# Fitting a minibinder to a basic face of a UPF0102 protein

How do you grip a surface where long, flexible, positively charged side chains lie among polar groups and an aromatic ring? Charges can be paired and hydrocarbon buried, but both cost the partners some of their contact with water. That was the problem posed by this site on the UPF0102 protein EUBELI_01043, from Clostridia. The structures and effects I describe came from computational prediction, and real binding may differ.

Here is the target: MAVNKRATGADKEQLAARYLVDNGYTVLERNFRNKTGEIDIIAKKDNYIVFVEVKYRSNNKYGYAVEAVNYRKQQIIRRVAQFYITTRYKSCDIPCRFDVIGIDGETVTHIKNAF

And the 74-residue starting binder: MKKTPKELIEELKQLYEEAVEIGFDDERMELILEDIDLYDEDDIEDLETMVSVLKKEIKRYQEAKEEEEEEENQ

Predicted complex (target, then binder):
């Protein structure tokens, strides 16, 4: 019997990955990492490569499930994404976007083009 | 005759400088170069790929520019 009130980071990313698959995305990578940083999920849909940051909230005082990704984190994600595109697609120019998935309990909020 | 990570990084920087000189100012390549000095022996294959990609993009840009000049002269 599980008495743990919080899911681990891995559990929340699994929920986000499942949400993406259920909504027609193909998950290409999880926890893609280089020397600069990490991207939680990389997926594909409609000719777009979608880089996803997963945000967790177990205690949401203001009723919002998802916080904005701060500017420093956005820049790290953009650098890692460009590394991925260049080395895996051998191109500097692939249609892509950056999404945020917020998880509050089992509630999933998906913000497309979040930054 | 494998290049070291330092040699590959230097080649990338030189290729980027060449690109800027011909007018190929690519913000996406700037993102790649921002942390390039963190790379090491574990990254040789990725560094080689980046060099190959940048060479290809420079060539593509030069060919497109030559096409534009031909159209302007007609």
């Amino acid at each position: 019997m599980a008495v743990n009130k919080r899911a681990t980071g891995a559990d929340k990313e699994q929920l986000a990955a499942r949400y993406l698959v259920d909504n027609g995305y193909t998950v290409l990578e999880r926890n893609f990492r280089n020397k600069t940083g990490e991207i939680d999920i990389i997926a594909k849909k409609d000719n777009y490569i979608v880089f996803v940051e997963v945000k967790y909230r177990s205690n949401n005082k203001y009723g919002y499930a998802v916080e904005a990704v701060n500017y420093r984190k956005q820049q790290i994600i953009r650098r890692v994404a460009q590394f991925y595109i260049t080395t895996r697609y051998k191109s500097c120019d692939i249609p892509c976007r950056f999404d945020v998935i917020g998880i509050d309990g089992e509630t999933v909020t998906h913000i497309k083009n979040a930054f | 005759m494998k290049k070291t990570p330092k040699e590959l990084i230097e080649e990338l920087k030189q290729l980027y400088e060449e690109a800027v000189e011909i007018g190929f100012d690519d913000e996406r390549m700037e993102l790649i170069l921002e942390d390039i000095d963190l790379y090491d022996e574990d990254d040789i294959e990725d560094l080689e790929t980046m060099v190959s990609v940048l060479k290809k993009e420079i060539k593509r840009y030069q060919e497109a520019k030559e096409e534009e000049e031909e159209e302007e002269n007609q």

The binder presented its second and third helices and the loop between them. Each mutant was made from the parent, the best design up to then.

## The connecting loop and the edge of the interface

We begin with Y to M at position 39: predicted affinity diminished versus the parent. The tyrosine had hydrogen-bonded to the target's N34 and rested against its K35 and F83. With methionine, no reliable binding arrangement emerged, perhaps because a flexible chain replaced a flat ring poorly.

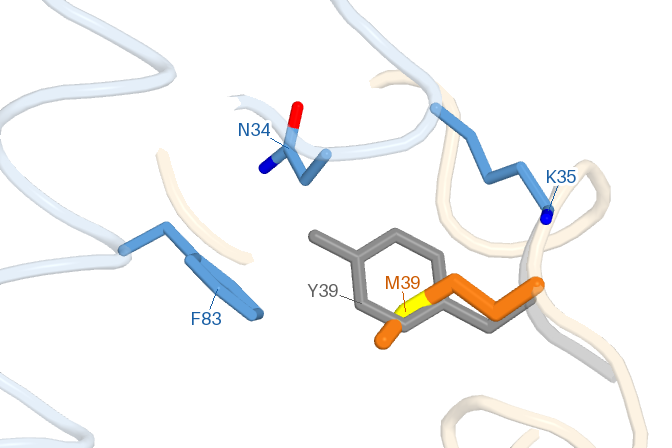
Y to M at position 39 near the target's N34, K35 and F83, with the old side chain gray, the new one orange and target residues blue. Each close-up shows one of several predicted models, with close polar atoms joined by dashes; the description keeps to bonds found in a majority of the models.

Under F to A at position 24, the modelled interface became stronger. Neither side chain at this loop position touched the target consistently, so the contacts did not explain the gain. This mutant became the parent.

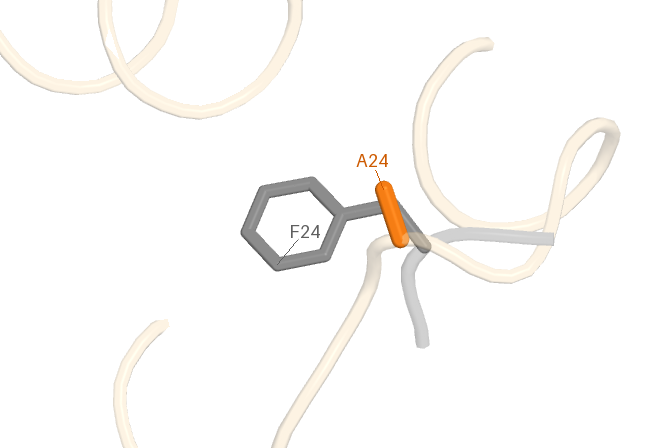
F to A at position 24, with no target residue near enough to draw.

## Helix 2 and its neighbours

Take L to F at position 31 with E to D at position 57: probably far looser than the parent. The leucine had lain against R78, R79 and Q82 on the target's helix, whereas phenylalanine kept only R78. Position 57 just grazed the target's C92 either way. A ring may have fitted poorly at 31, though neither mutation was tested alone.

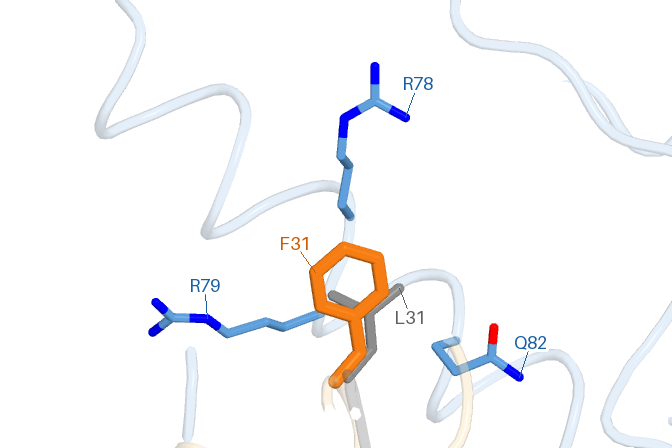
L to F at position 31, with the target's R78, R79 and Q82.

R to A at position 28, L to Y at 31 and E to D at 34 together brought a large predicted loss in affinity. Alanine gave up the arginine's salt bridge to the target's D93 and its hydrogen bond to the C92 backbone. The tyrosine gained a hydrogen bond to the target's Q75, and the aspartate a salt bridge to R79, but the binder's T49 lost its contacts. New polar bonds were evidently not enough.

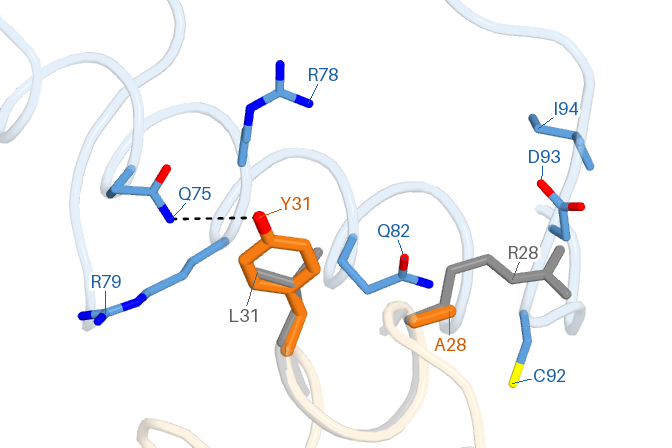
L to Y at position 31 and R to A at 28, with the target's Q75, R78, R79, Q82, C92 and D93.

For E to A at position 34 with Y to F at 39, the prediction was enhanced binding. Alanine still touched the target's R79, and phenylalanine kept F83 while losing K35. The tyrosine's hydrogen bond was already absent in the parent, so its hydroxyl may have been expendable. Either mutation could have supplied the gain, and both were carried forward.

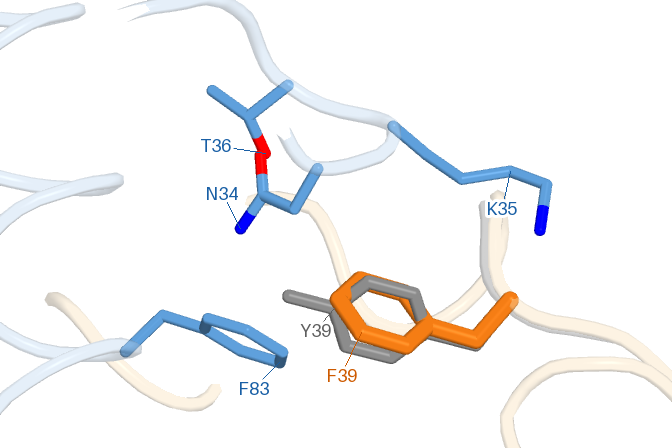
Y to F at position 39, with the target's N34, K35, T36 and F83.

With R to M at position 28, L to W at 31 and E to Y at 57, predicted affinity fell far below the parent's. The complex was too uncertain to read contacts from. Still, every aromatic residue tried at 31 had accompanied a large loss, suggesting a preference for leucine's smaller shape.

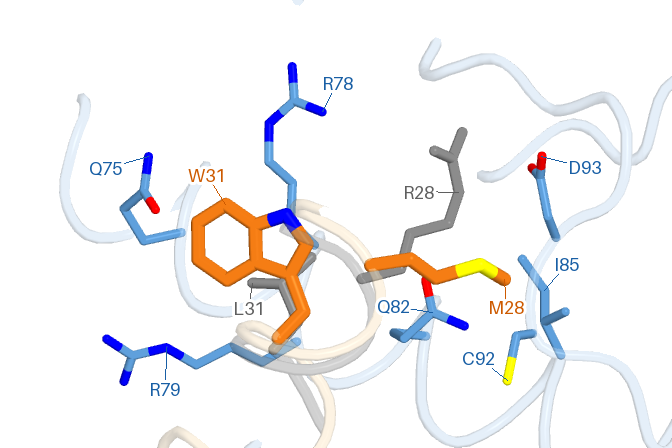
R to M at position 28 and L to W at 31, with the target's R78, R79, Q82, C92 and D93.

Under I to R at position 32 and L to S at 38, the modelled interface became much weaker. Arginine hydrogen-bonded to the target's T86 but lost isoleucine's contact with Q82. Serine hardly reached the target's K35, which leucine had leaned against, and the binder shifted. Replacing hydrophobic side chains with polar ones plausibly loosened the fit.

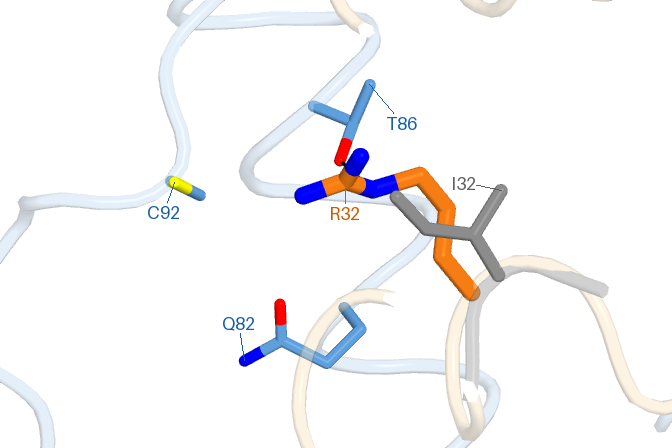
I to R at position 32, with the target's Q82, T86 and C92.

Now I to T at position 32, V to H at 53 and K to E at 56: probably far looser than the parent. No dependable placement was found. In the parent, I32 and V53 had both met the target's T86, while K56 only brushed its K90. I suspect the lost hydrophobic cover, but the mutations were not separated.

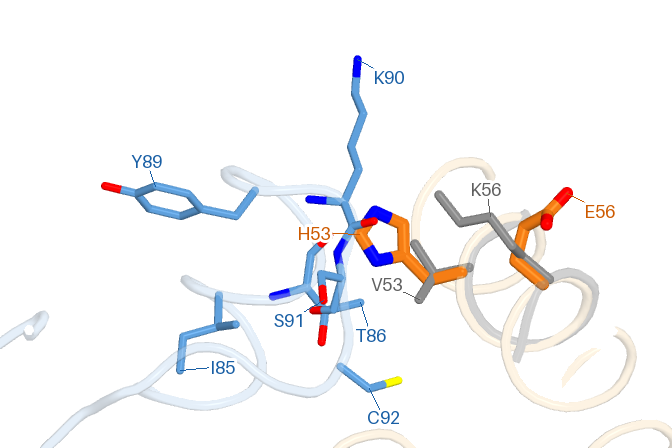
V to H at position 53 and K to E at 56, laid onto the parent's pose, with the target's T86, K90, S91 and C92.

## Around the target's K35 and F83

L to Y at position 38 gave a large loss in computed affinity. The tyrosine met the target's T36 instead of K35, and the binder's T49 lost touch with T87 and K90. Leucine apparently suited the hydrocarbon stem of K35 better than either this ring or the earlier serine.

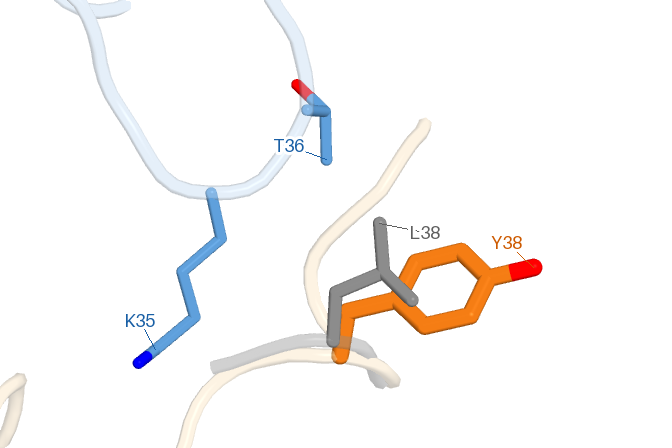
L to Y at position 38, with the target's K35 and T36.

For D to Y at position 40 with M to N at 50, the prediction was sharply reduced binding. The mutations removed a carboxylate paired with the target's K35 and a nonpolar chain against its F83. Either might have mattered, and the mutant could not be placed reliably.

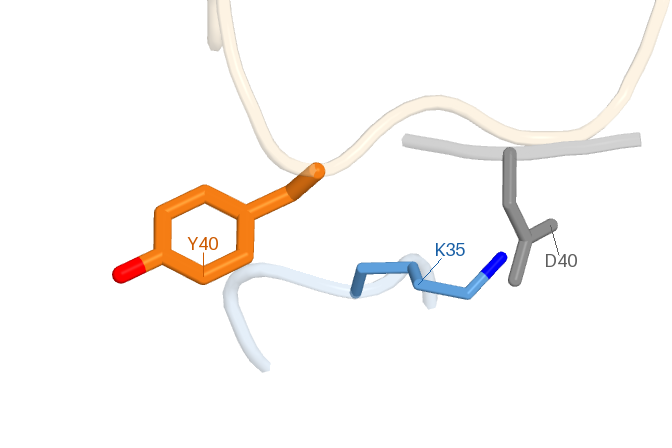
D to Y at position 40, laid onto the parent's pose, with the target's K35.

With R to Y at position 28 and F to L at 39, predicted affinity dropped steeply from the parent's. Again, no trustworthy complex emerged. Like methionine earlier, leucine removed the ring facing the target's F83, which hinted that aromatic contact mattered there, although the mutation at 28 clouded the comparison.

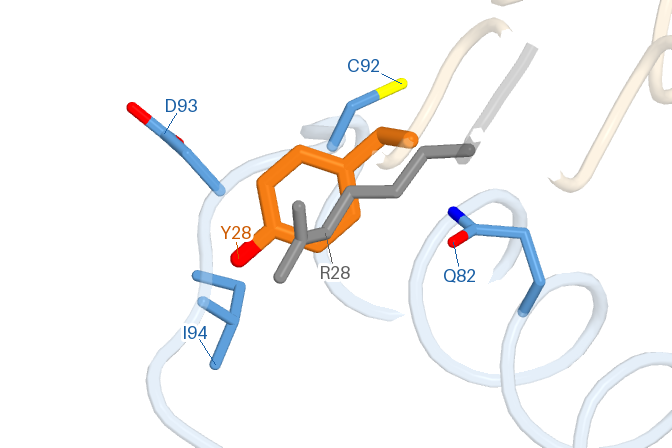
R to Y at position 28, with the target's Q82, C92, D93 and I94.

## Helix 3 and the rim near the target's C92

Under D to P at position 46, the modelled interface became weaker. Proline kept contact with the target's F83 but lost T87 and the salt bridge to R88. The missing charge pair was a likely cause, though proline may also have disturbed helix 3.

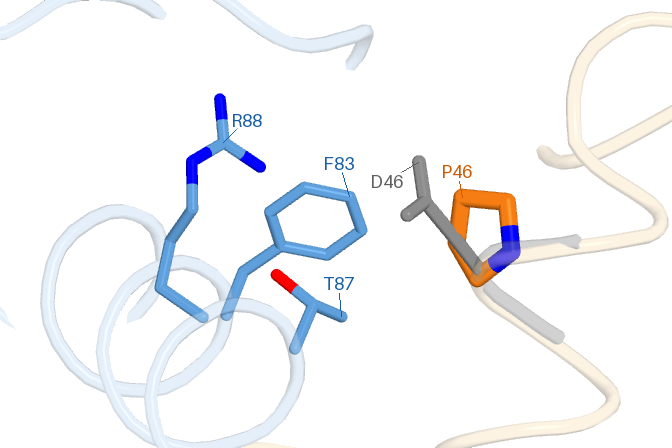
D to P at position 46, with the target's F83, T87 and R88.

Consider R to G at position 28, D to Y at 43 and E to Q at 57: probably indistinguishable from the parent. Glycine lost the arginine's polar bonds, while glutamine stayed against the target's C92. Tyrosine exchanged a salt bridge to the target's K35 for a hydrogen bond to its backbone and contacts with N34, K35 and F83. Gains and losses may have cancelled, and the parent stayed.

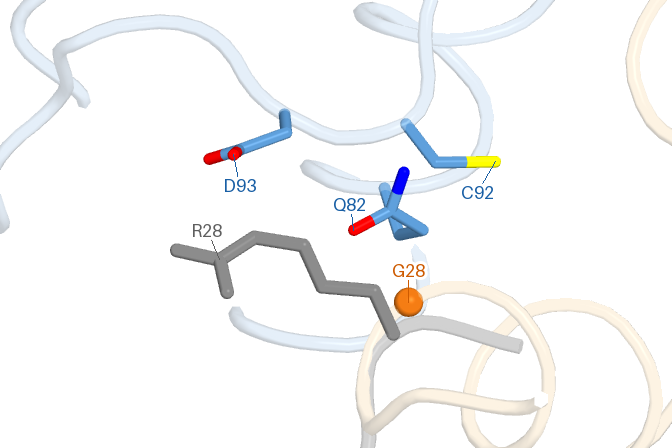
R to G at position 28, with the target's Q82, C92 and D93.

E to A at position 57 produced essentially no change in predicted affinity. Contact with the target's C92 became marginal, and the contacts of the binder's R28 and T49 changed too. The glutamate seemed to contribute little, but the mutation was not kept.

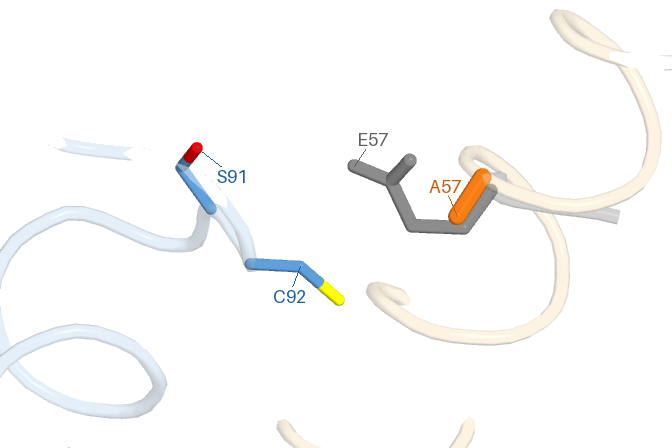
E to A at position 57, with the target's S91 and C92.

For D to E at position 40 with V to G at 53, the prediction was greatly reduced binding. No credible pose remained. Glutamate preserved the charge at 40, so my suspicion fell on glycine, which removed the side chain against the target's T86, K90 and S91 and tends to destabilize helices. A longer acid might also have reached the target's K35 poorly.

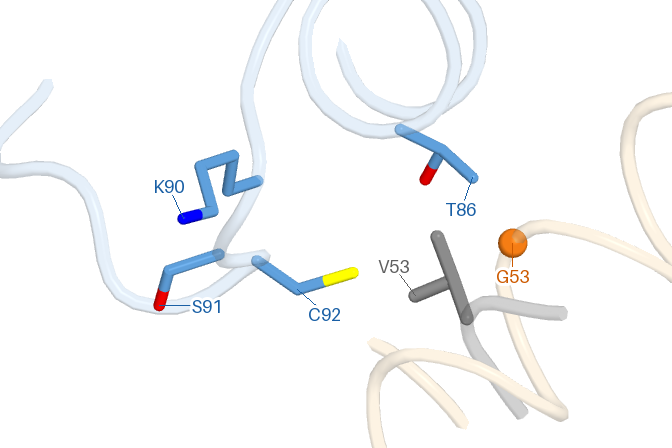
V to G at position 53, with the target's T86, K90, S91 and C92.

With R to P at position 28, D to Y at 43 and T to I at 49, predicted affinity improved over the parent. Proline touched only the target's C92, and isoleucine kept T87 while losing K90. Tyrosine again lay against the target's N34, K35 and F83 and bonded to the K35 backbone. It had also appeared in a neutral mutant, so it could not take sole credit. All three mutations were kept.

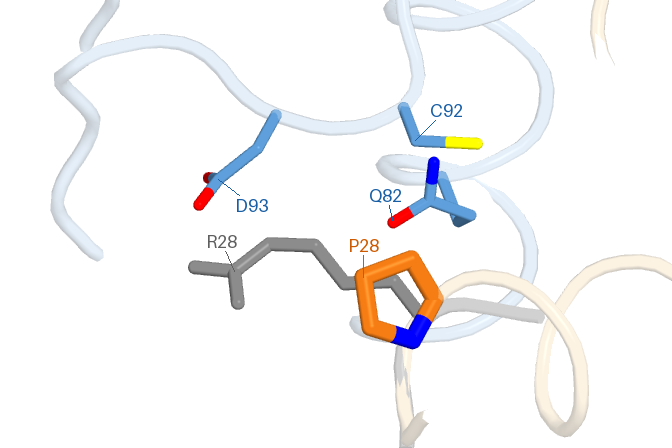
R to P at position 28, with the target's Q82, C92 and D93.

## What this target wants

That mutant was the best overall, with a confidently modelled interface and a far better predicted standing than the start. It carried A24, P28, A34, F39, Y43 and I49.

Its sequence was: MKKTPKELIEELKQLYEEAVEIGADDEPMELILADIDLFDEDYIEDLEIMVSVLKKEIKRYQEAKEEEEEEENQ

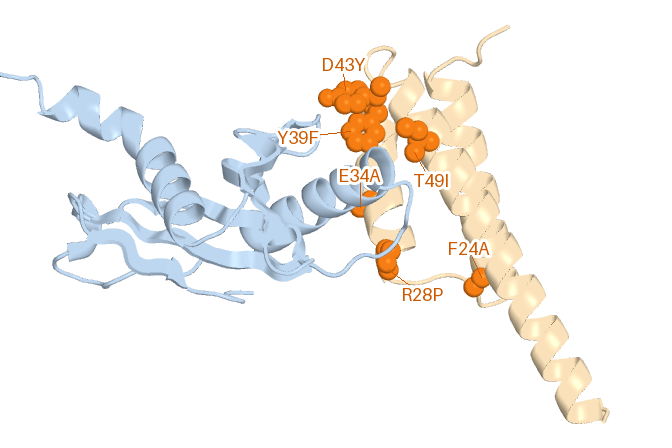
The final complex, with the target pale blue, the binder pale orange and side chains that differ from the start as orange spheres.

The predictions favored aliphatic side chains at binder positions 31, 32, 50 and 53, along the target's helix from Q82 to T87, though that evidence came from combined mutations. They favored leucine at 38 and an aromatic ring at 39, around the target's K35 and F83, and accommodated another ring at 43.

Aspartates supplied the salt bridges: binder D46 to the target's R88, D40 to K35, and the never-mutated D35 to R79. Charge appeared dispensable at binder positions 28, 34, 43 and 57, and alanine was favored over phenylalanine at 24, away from the interface.

As for what to avoid, the predictions argued against rings at 31 or 38, losing the ring at 39, proline at 46, and polar residues or glycine in place of the hydrophobic contacts.